A helical minibinder against a putative auto-transporter adhesin head GIN domain-containing protein from Flavobacteriaceae

On the face of this target, a phenylalanine lies exposed on a β-strand, with greasy neighbours on one side and arginines on the other. The target is a putative auto-transporter adhesin head GIN domain-containing protein from Flavobacteriaceae, and the sequence below may be one domain of it. The binder is a 65-residue helical minibinder. The structures and binding effects described here were all computed; none was measured.

Target sequence: MKKVNLLLAAILLMVGAVNAQYNKTIKGKTFDRIKLDGNIRLYLEQGPEVELDIKARKPHYVDDYSIGVRNNVLYIQVRNNHSGATPKLKIFLKHPQLKGVDVDGLVHVNTTGPIKGEEFKLKGDGLIRGHVDLDVEYLKVDLDGMCFMSISGKADRSVLQLDGLGRINAGDLETIEVSKSAEGLAGIRLQ

Starting binder sequence: MSKKEEIDKLIEPYLEELKESMKWLEELIKEYSDDPETREELIEFYDELKSQYDKLEEWRKKRKQ

Structure prediction before any mutation:
Amino acid sequence: MKKVNLLLAAILLMVGAVNAQYNKTIKGKTFDRIKLDGNIRLYLEQGPEVELDIKARKPHYVDDYSIGVRNNVLYIQVRNNHSGATPKLKIFLKHPQLKGVDVDGLVHVNTTGPIKGEEFKLKGDGLIRGHVDLDVEYLKVDLDGMCFMSISGKADRSVLQLDGLGRINAGDLETIEVSKSAEGLAGIRLQ
Amino acid sequence: MSKKEEIDKLIEPYLEELKESMKWLEELIKEYSDDPETREELIEFYDELKSQYDKLEEWRKKRKQ
């Protein structure tokens, strides 16, 4: 009983300390792009202020990632750990006008509601899956590896590229001008 | 070379790539035995490749008949 209560308190303190650390790290810094490297599930939402929430099955998994802002890019990258499984992070980002996401590794990219703006660029390398809902003037999606991405909404101009295995399903994307390129065992579906 | 042999030459490298990728995913899934959520995501990748493999193999079988 007493040991279990101490463990629960320690877990809660670790979560609070980790959240304070990364929020302190990005406080007062601006970014319009995010670069992710690891085992990550991203939930991206457009909103009036930047809000970043990082969750993990075990709180100390966040310590396996470095987090920082440089050159207007938020970096969240797994440290050089090449043995065994990469710990999973769930990242909830609310941002007023994110212009792009660059992902590497095992990454799921999902939007919550549409992302509206002038441009949105998604670049990915690895095992990539997800769904993005957009209302933009220019969309670029450039994926390499084993990728299954669904795209919906509107883009005046889109450039869709997949090299490797999988699919970009843009059957629910309204677009005026489109350029597509698929190499390998890859397909791109349009309206 | 017969038309059947020409098509088999075009398909076989893709079937081999799919099989190699599925084997790699099986090993990766084993690494995540203590992370059920990640393992399920990797199984979803495997299932997509398996579906594509089965479709190509079925298409190849029909042409052989």

The exposed residue is target Phe148. Target Met146, Leu127 and Leu106 continue the greasy surface across neighbouring strands, and target Leu165 and Leu185 extend it. Target Arg41, Lys88, Lys90, Arg129 and Arg167 surround it with positive charge. In the starting model, binder Phe45 on helix 2 covered the centre, Trp24 and Leu25 on helix 1 packed beside it, and several binder glutamates faced the basic residues. The loop between the helices reached target Ala85, Thr86 and Arg57.

1. The candidate carried K3E + L18Y + E41D. Bottom line: better predicted binding, so it became the new baseline. On helix 1, binder Leu18 had packed on target Leu185; Tyr18 touched Leu165 as well. On helix 2, Asp41 kept the salt bridges of Glu41 with target Arg41 and Lys88 and added packing on His108. Residue 3 touched nothing steadily. The larger, aromatic tyrosine probably helped by covering more greasy surface, though the swaps were not separated.

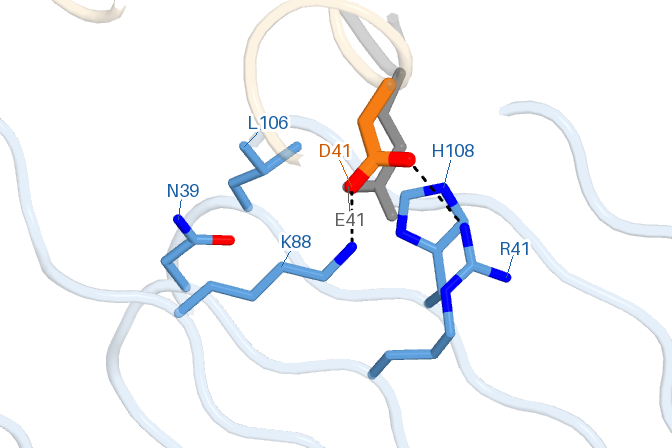
Swap E41D, with the old side chain in gray, the new one in orange and target Asn39, Arg41, Lys88, Leu106 and His108 in blue. Dashes in these pictures mark polar contacts in a single prediction; only those that persist from model to model count as bonds in the text.

2. The candidate carried D41E + E48W. Curator note: with both in place, the binder was predicted to bind far worse, and the baseline stood. Glu41 kept the salt bridges with target Arg41 and Lys88 but lost the packing on His108. Glu48, on helix 2, had paired with target Arg129 and packed on Phe148; Trp48 kept Phe148 and reached Leu165 and Gly166. Contacts from binder Tyr32, Asp35 and Phe45 were lost elsewhere, so tryptophan's bulk may have disturbed the fit.

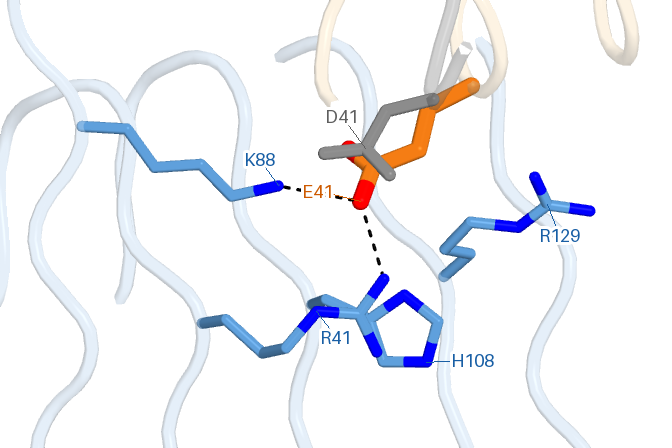
Swap D41E beside target Arg41, Lys88, His108 and Arg129.

3. The candidate carried Y14N + S51E. According to the structural model, the pair increased binding to the target, and it was carried forward as the baseline. Binder residue 14, on helix 1, packed on target Leu185 both as tyrosine and as the smaller, polar asparagine. Residue 51, on helix 2, had no steady target contact before or after. The listed contacts therefore do not explain the predicted gain.

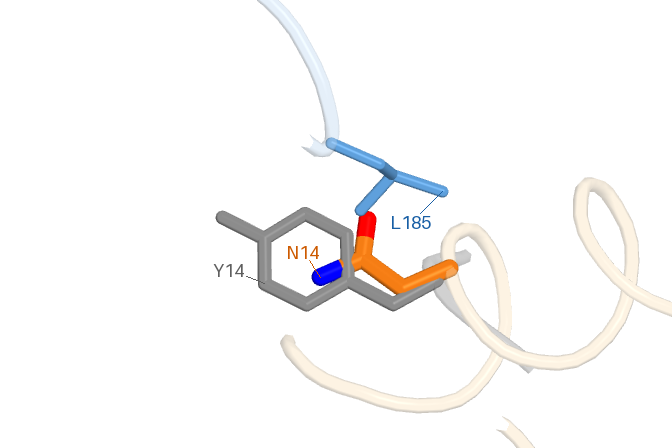
Swap Y14N beside target Leu185.

4. The candidate carried L25I + E31D + D34G + F45W. It was predicted to bind the target far less tightly than the baseline, which was kept. Trp45 still covered much of the greasy strand surface and gained a side-chain hydrogen bond to the backbone of target Met146. Ile25 still packed on Met146, Asp31 packed on Gly84, and Gly34 kept its backbone hydrogen bond to Arg57. With so much retained, the contacts do not account for the large loss; the greater size of tryptophan at the centre is one possible cause.

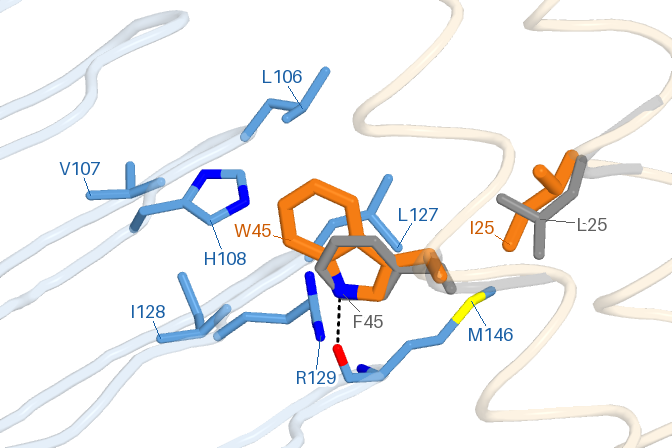
Swaps F45W and L25I beside target Leu106, Val107, His108, Leu127, Ile128, Arg129 and Met146.

5. The candidate carried E17F + E37G + F45I. Its predicted binding underperformed the baseline, which stayed in place. Phe45 had packed across target Leu106, Leu127, Ile128, Arg129, Met146 and Phe148; Ile45 held only Leu127 and Arg129. Gly37 could not replace the salt bridge of Glu37 with target Lys90. On helix 1, Phe17 added Leu165 to the existing contact with Leu185. The smaller, non-aromatic isoleucine probably left the centre poorly covered.

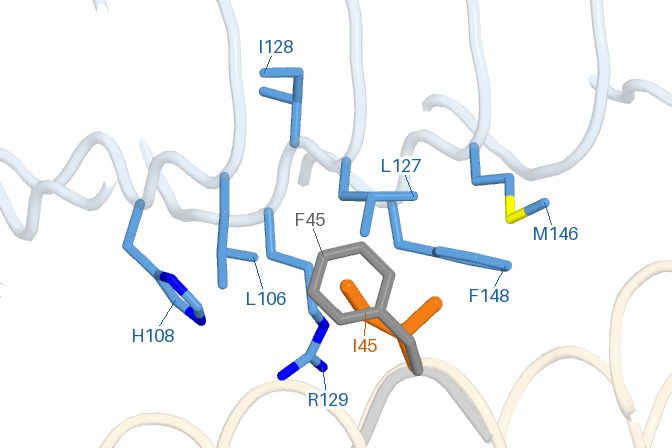
Swap F45I beside target Leu106, His108, Leu127, Ile128, Arg129, Met146 and Phe148.

6. The candidate carried E48G + E57A. Bottom line: predicted binding was about the same, and the baseline was not replaced. Glu48 had formed salt bridges with target Arg129 and Arg167 and packed on Phe148; Gly48 left only a faint contact with Phe148. Residue 57 touched nothing steadily in either form. Nearby, binder Gln52 gained packing on target Gly166 and a side-chain hydrogen bond to its backbone, which may have offset the lost charge pairs.

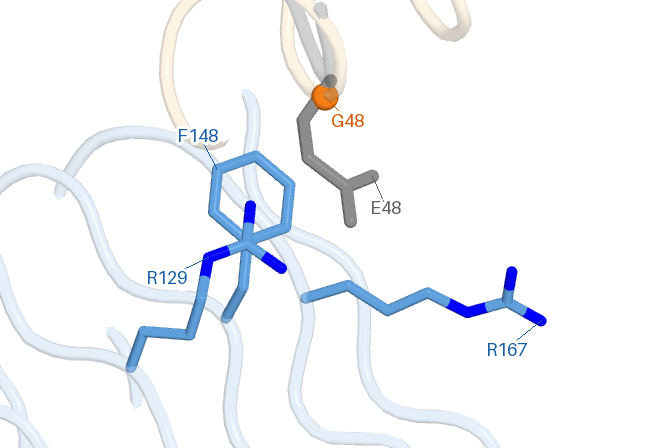
Swap E48G beside target Arg129, Phe148 and Arg167.

7. The candidate carried E31K + E44A. Curator note: with both in place, the binder was predicted to bind about as well as before, and the baseline stood. Glu44, on helix 2, had formed a salt bridge with target Arg129, while Ala44 only grazed that residue. Residue 31, at the end of helix 1, made slight contact with target Ala85 as either glutamate or lysine. The Glu44 charge pair may therefore have contributed little in this setting.

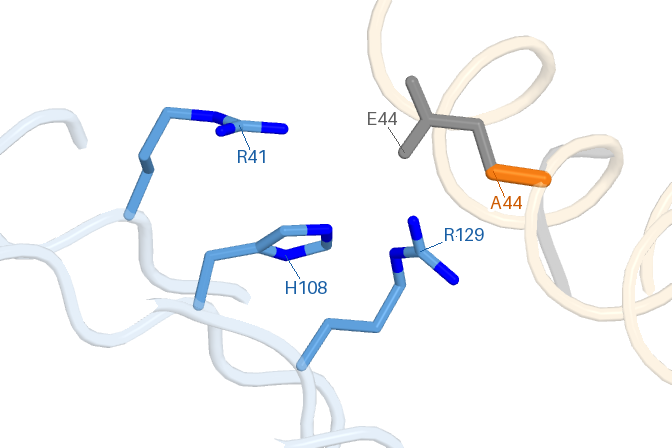
Swap E44A beside target Arg41, His108 and Arg129.

8. The candidate carried Q52M + K64R. According to the structural model, binding to the target was left about the same, and the baseline was retained. Gln52, on helix 2, had only brushed target Arg167; Met52 packed on Phe148 and Gly166. Binder Glu51 gained a salt bridge with Arg167, while Glu48 lost its packing on Arg129. Residue 64 had no steady contact. The added greasy contact may have been balanced by losses nearby.

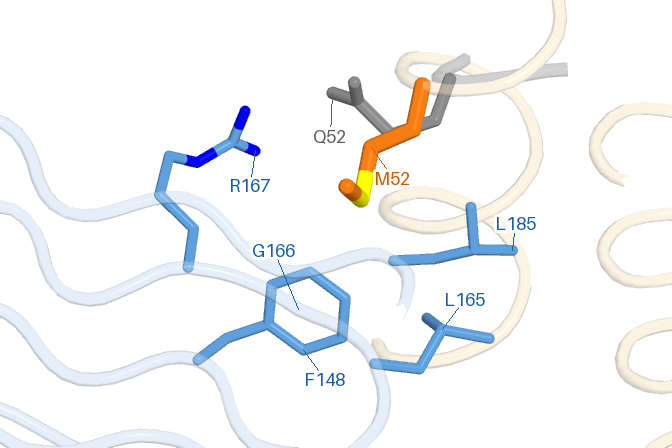
Swap Q52M beside target Phe148, Leu165, Gly166, Arg167 and Leu185.

9. The candidate carried E37S + D41N + F45V. It was predicted to bind far less tightly than the baseline, which was kept. Before the swaps, Glu37 paired with target Lys90, Asp41 paired with Arg41 and Lys88, and Phe45 covered the central greasy surface. The model could not place this candidate reliably, so its new contacts cannot be read. Losing two negative charges and an aromatic ring together is a plausible reason.

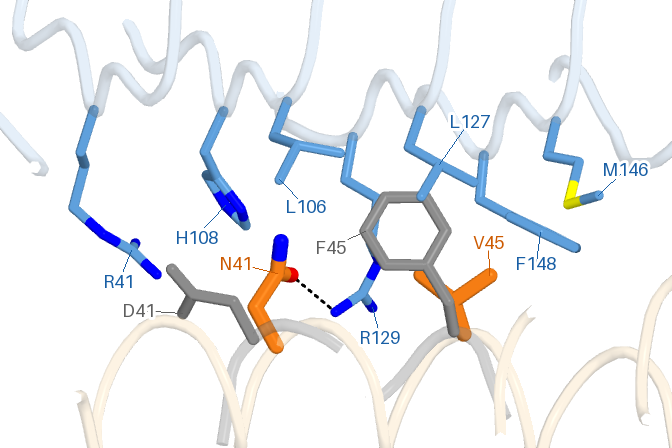
Swaps F45V and D41N beside target Arg41, Leu106, His108, Leu127, Arg129, Met146 and Phe148.

10. The candidate carried S21N + E44A + Q52M. Its predicted binding ran about parallel to the baseline, which was not replaced. Asn21, on helix 1, packed on target Met146 and Leu165, where Ser21 had made only slight contact. Met52 packed on Phe148 and Leu165, but Ala44 gave up the salt bridge with Arg129, and Glu48 lost its packing there. Larger side chains at 21 and 52 may have compensated for the lost charge contact.

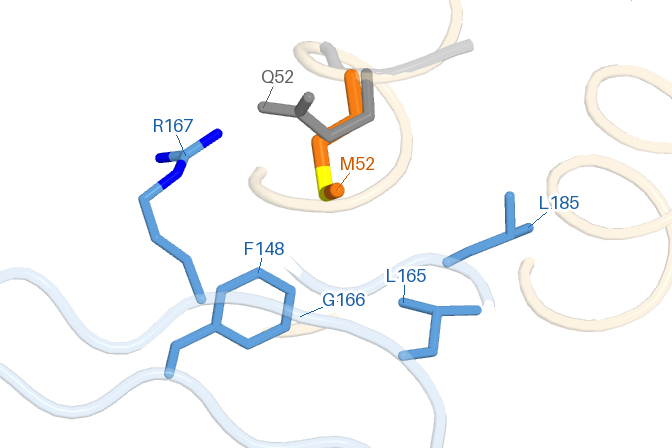
Swap Q52M, from a different combination, beside target Phe148, Leu165, Gly166, Arg167 and Leu185.

11. The candidate carried N14R + Y32V + D35Q + D41F. Bottom line: far poorer predicted binding, with the baseline unchanged. Phe41 packed on target Leu106, Val107, His108, Leu127 and Arg129 but lost the salt bridges with Arg41 and Lys88. In the loop, Val32 lost the hydrogen bond to the backbone of Thr86, and Gln35 exchanged a salt bridge with Arg57 for hydrogen bonds to the backbones of Thr86 and Lys88. Arg14 still packed on Leu185. The lost negative charges probably outweighed the extra greasy contact.

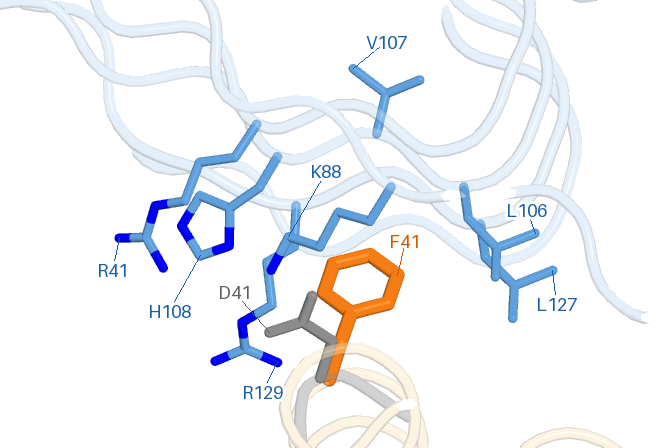
Swap D41F beside target Arg41, Lys88, Leu106, Val107, His108, Leu127 and Arg129.

12. The candidate carried N14I + E31V + L42Y + E48M. Curator note: with all four in place, the binder was predicted to bind far worse, and the baseline stood. Ile14 kept target Leu185, and Tyr42 kept Leu106 while adding Leu127. Met48 still packed on Arg129 and Phe148 but lost its salt bridges with Arg129 and Arg167. Val31 lost its slight contact with Ala85, and binder Asp35 lost its salt bridge with Arg57. These changes do not clearly explain so large a fall.

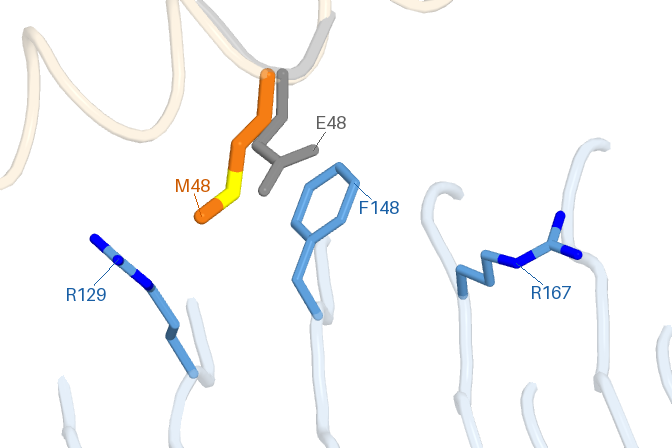
Swap E48M beside target Arg129, Phe148 and Arg167.

13. The candidate carried N14M + Y32I + F45M + Q52D. According to the structural model, binding decreased by a large margin, and the baseline was retained. Met45 kept target Leu127, Arg129, Met146 and Phe148 but lost Leu106 and Ile128. Ile32 merely grazed Ala85, without the contacts Tyr32 had made with Thr86. Met14 still packed on Leu185, and Asp52 gained a salt bridge with Arg167. That gain probably could not repay the weaker central and loop contacts.

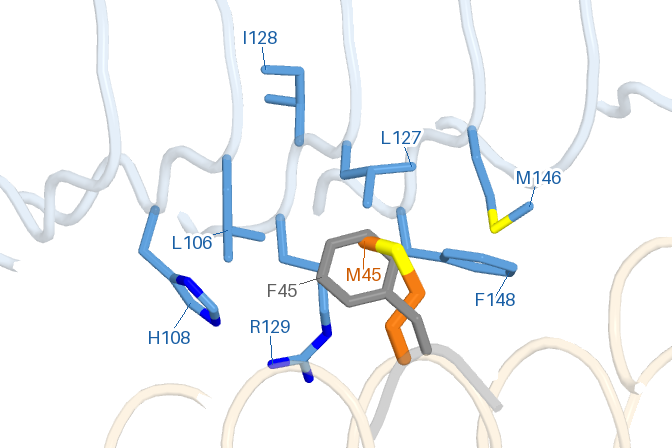
Swap F45M beside target Leu106, His108, Leu127, Ile128, Arg129, Met146 and Phe148.

14. The candidate carried S21V + W24M + T38Q + F45S. It was predicted to bind far less tightly than the baseline, which was kept. Previously, Trp24 had packed on target Leu127 and Met146, Thr38 had hydrogen-bonded to Asn39, and Phe45 had filled the centre. No trustworthy placement emerged for the new candidate, leaving its contacts unknown. Replacing two aromatic side chains, one with small, polar serine, probably removed much of the greasy cover.

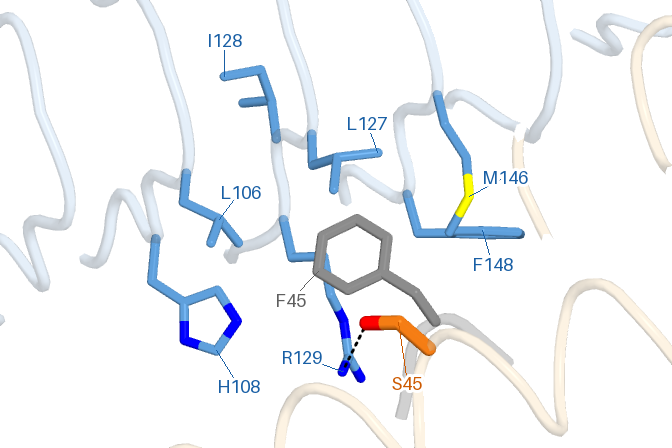
Swap F45S beside target Leu106, His108, Leu127, Ile128, Arg129, Met146 and Phe148.

15. The candidate carried S21N + E48G + L49V + K55E. Its predicted binding outperformed the baseline, and it became the new one. Asn21 packed on target Met146 and Leu165, and Val49 kept Met146 while adding Leu165. Gly48 gave up the salt bridges with Arg129 and Arg167, but Glu55 formed one with Arg167, and Gln52 gained packing and a side-chain hydrogen bond at Gly166. Replacing positive lysine with negative glutamate near Arg167 probably helped, although no swap was isolated.

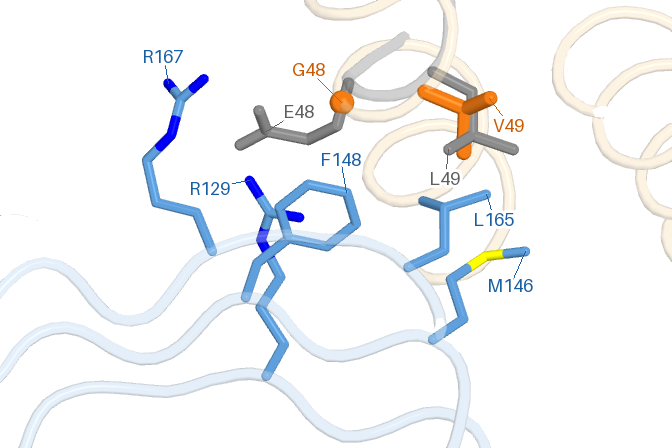
Swaps L49V and E48G beside target Arg129, Met146, Phe148, Leu165 and Arg167.

16. The candidate carried Y18A + L25W + D34G. Bottom line: far poorer predicted binding, and the baseline was unchanged. Ala18 barely met target Leu185 and lost Leu165. Trp25 kept Met146 and added Leu127, but binder Trp24 lost Leu127. Gly34 lost its backbone hydrogen bond to Arg57, although Asp35 gained contacts with Arg57 and Tyr61. The small alanine probably left the Leu165 and Leu185 patch exposed.

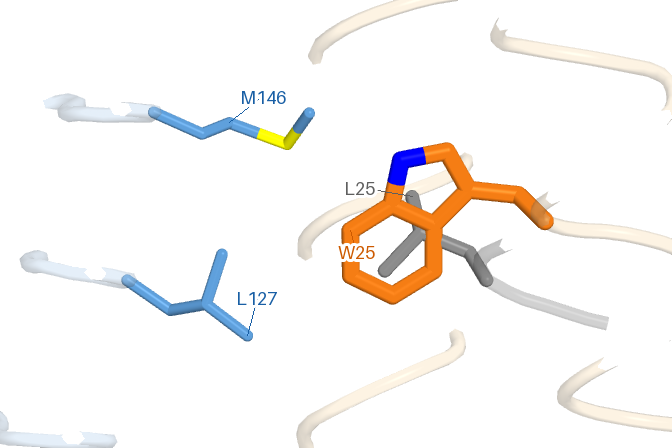
Swap L25W beside target Leu127 and Met146.

17. The candidate carried Y18K + M22L + E44T + Q52M. Curator note: with all four in place, the binder was predicted to bind worse, and the baseline stood. Lys18 kept target Leu165 but lost Leu185. Thr44 still packed on Arg129, and residue 22 had no steady contact. Met52 packed on Phe148, Leu165, Gly166 and Arg167 but lost the hydrogen bond to the backbone of Gly166. Charged lysine was probably a poorer match than tyrosine for the greasy patch.

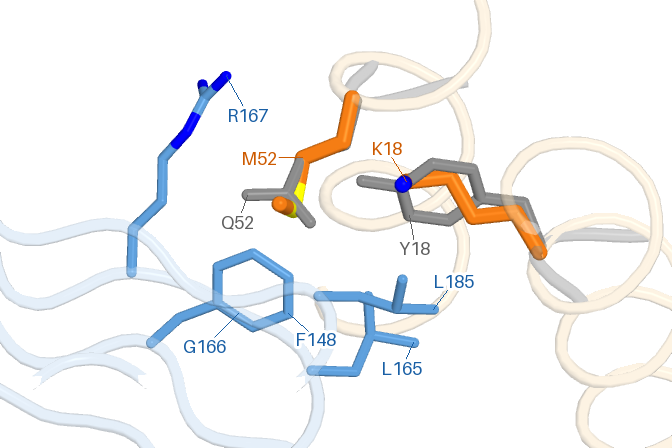
Swaps Q52M and Y18K beside target Phe148, Leu165, Gly166, Arg167 and Leu185.

The overall best was the candidate with S21N + E48G + L49V + K55E, built on the earlier gains. It was predicted to bind far better than the starting design.

Final binder sequence: MSEKEEIDKLIEPNLEEYKENMKWLEELIKEYSDDPETREDLIEFYDGVKEQYDELEEWRKKRKQ

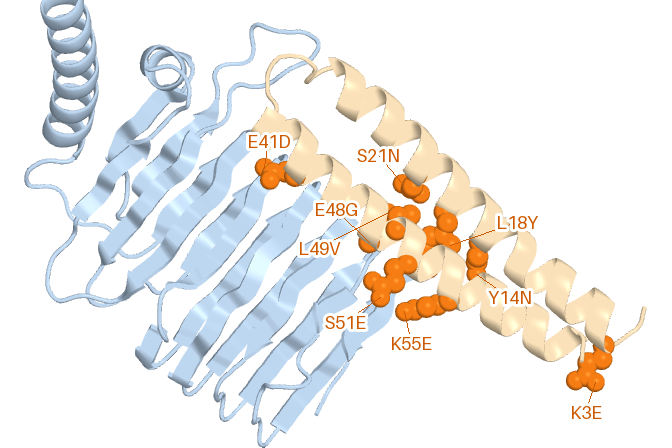
The whole final complex, with the target in pale blue, the binder in pale orange and the side chains that differ from the start as orange spheres.

What this target wants from a binder, according to the predictions, is an aromatic centre with negative charge around it. Phenylalanine at binder 45 is favored over target Leu106, Leu127, Met146 and Phe148: every candidate with tryptophan, isoleucine, valine, methionine or serine there fell behind, though always alongside other swaps. Trp24 and Leu25 support that centre on helix 1. Tyrosine at 18 suits target Leu165 and Leu185 better than alanine or lysine appeared to, with the same caution.

At binder 41, the predictions favor aspartate facing target Arg41 and Lys88; candidates with asparagine or phenylalanine there did far worse. Glutamate keeps both salt bridges, and its poorer showing came alongside tryptophan at 48, so the two cannot be separated. Glu37 facing Lys90 and Glu55 facing Arg167 also fit the charge pattern. Not every charge pair seemed necessary: candidates lacking those of Glu44 or Glu48 could hold level. Glycine was tolerated at 48, while candidates with tryptophan or methionine there fell far behind.

In the loop, the predictions favor keeping Tyr32 for target Ala85 and Thr86, and Asp34 and Asp35 for Arg57. At 52, methionine added greasy contact without a predicted gain, so glutamine remains a sound choice beside Gly166. The main things to avoid are trimming the aromatic centre, removing negative charge facing Arg41 and Lys88, and assuming that more contact alone will raise the predicted affinity. Because the swaps were tried in groups, each of these lessons is a lead to test singly.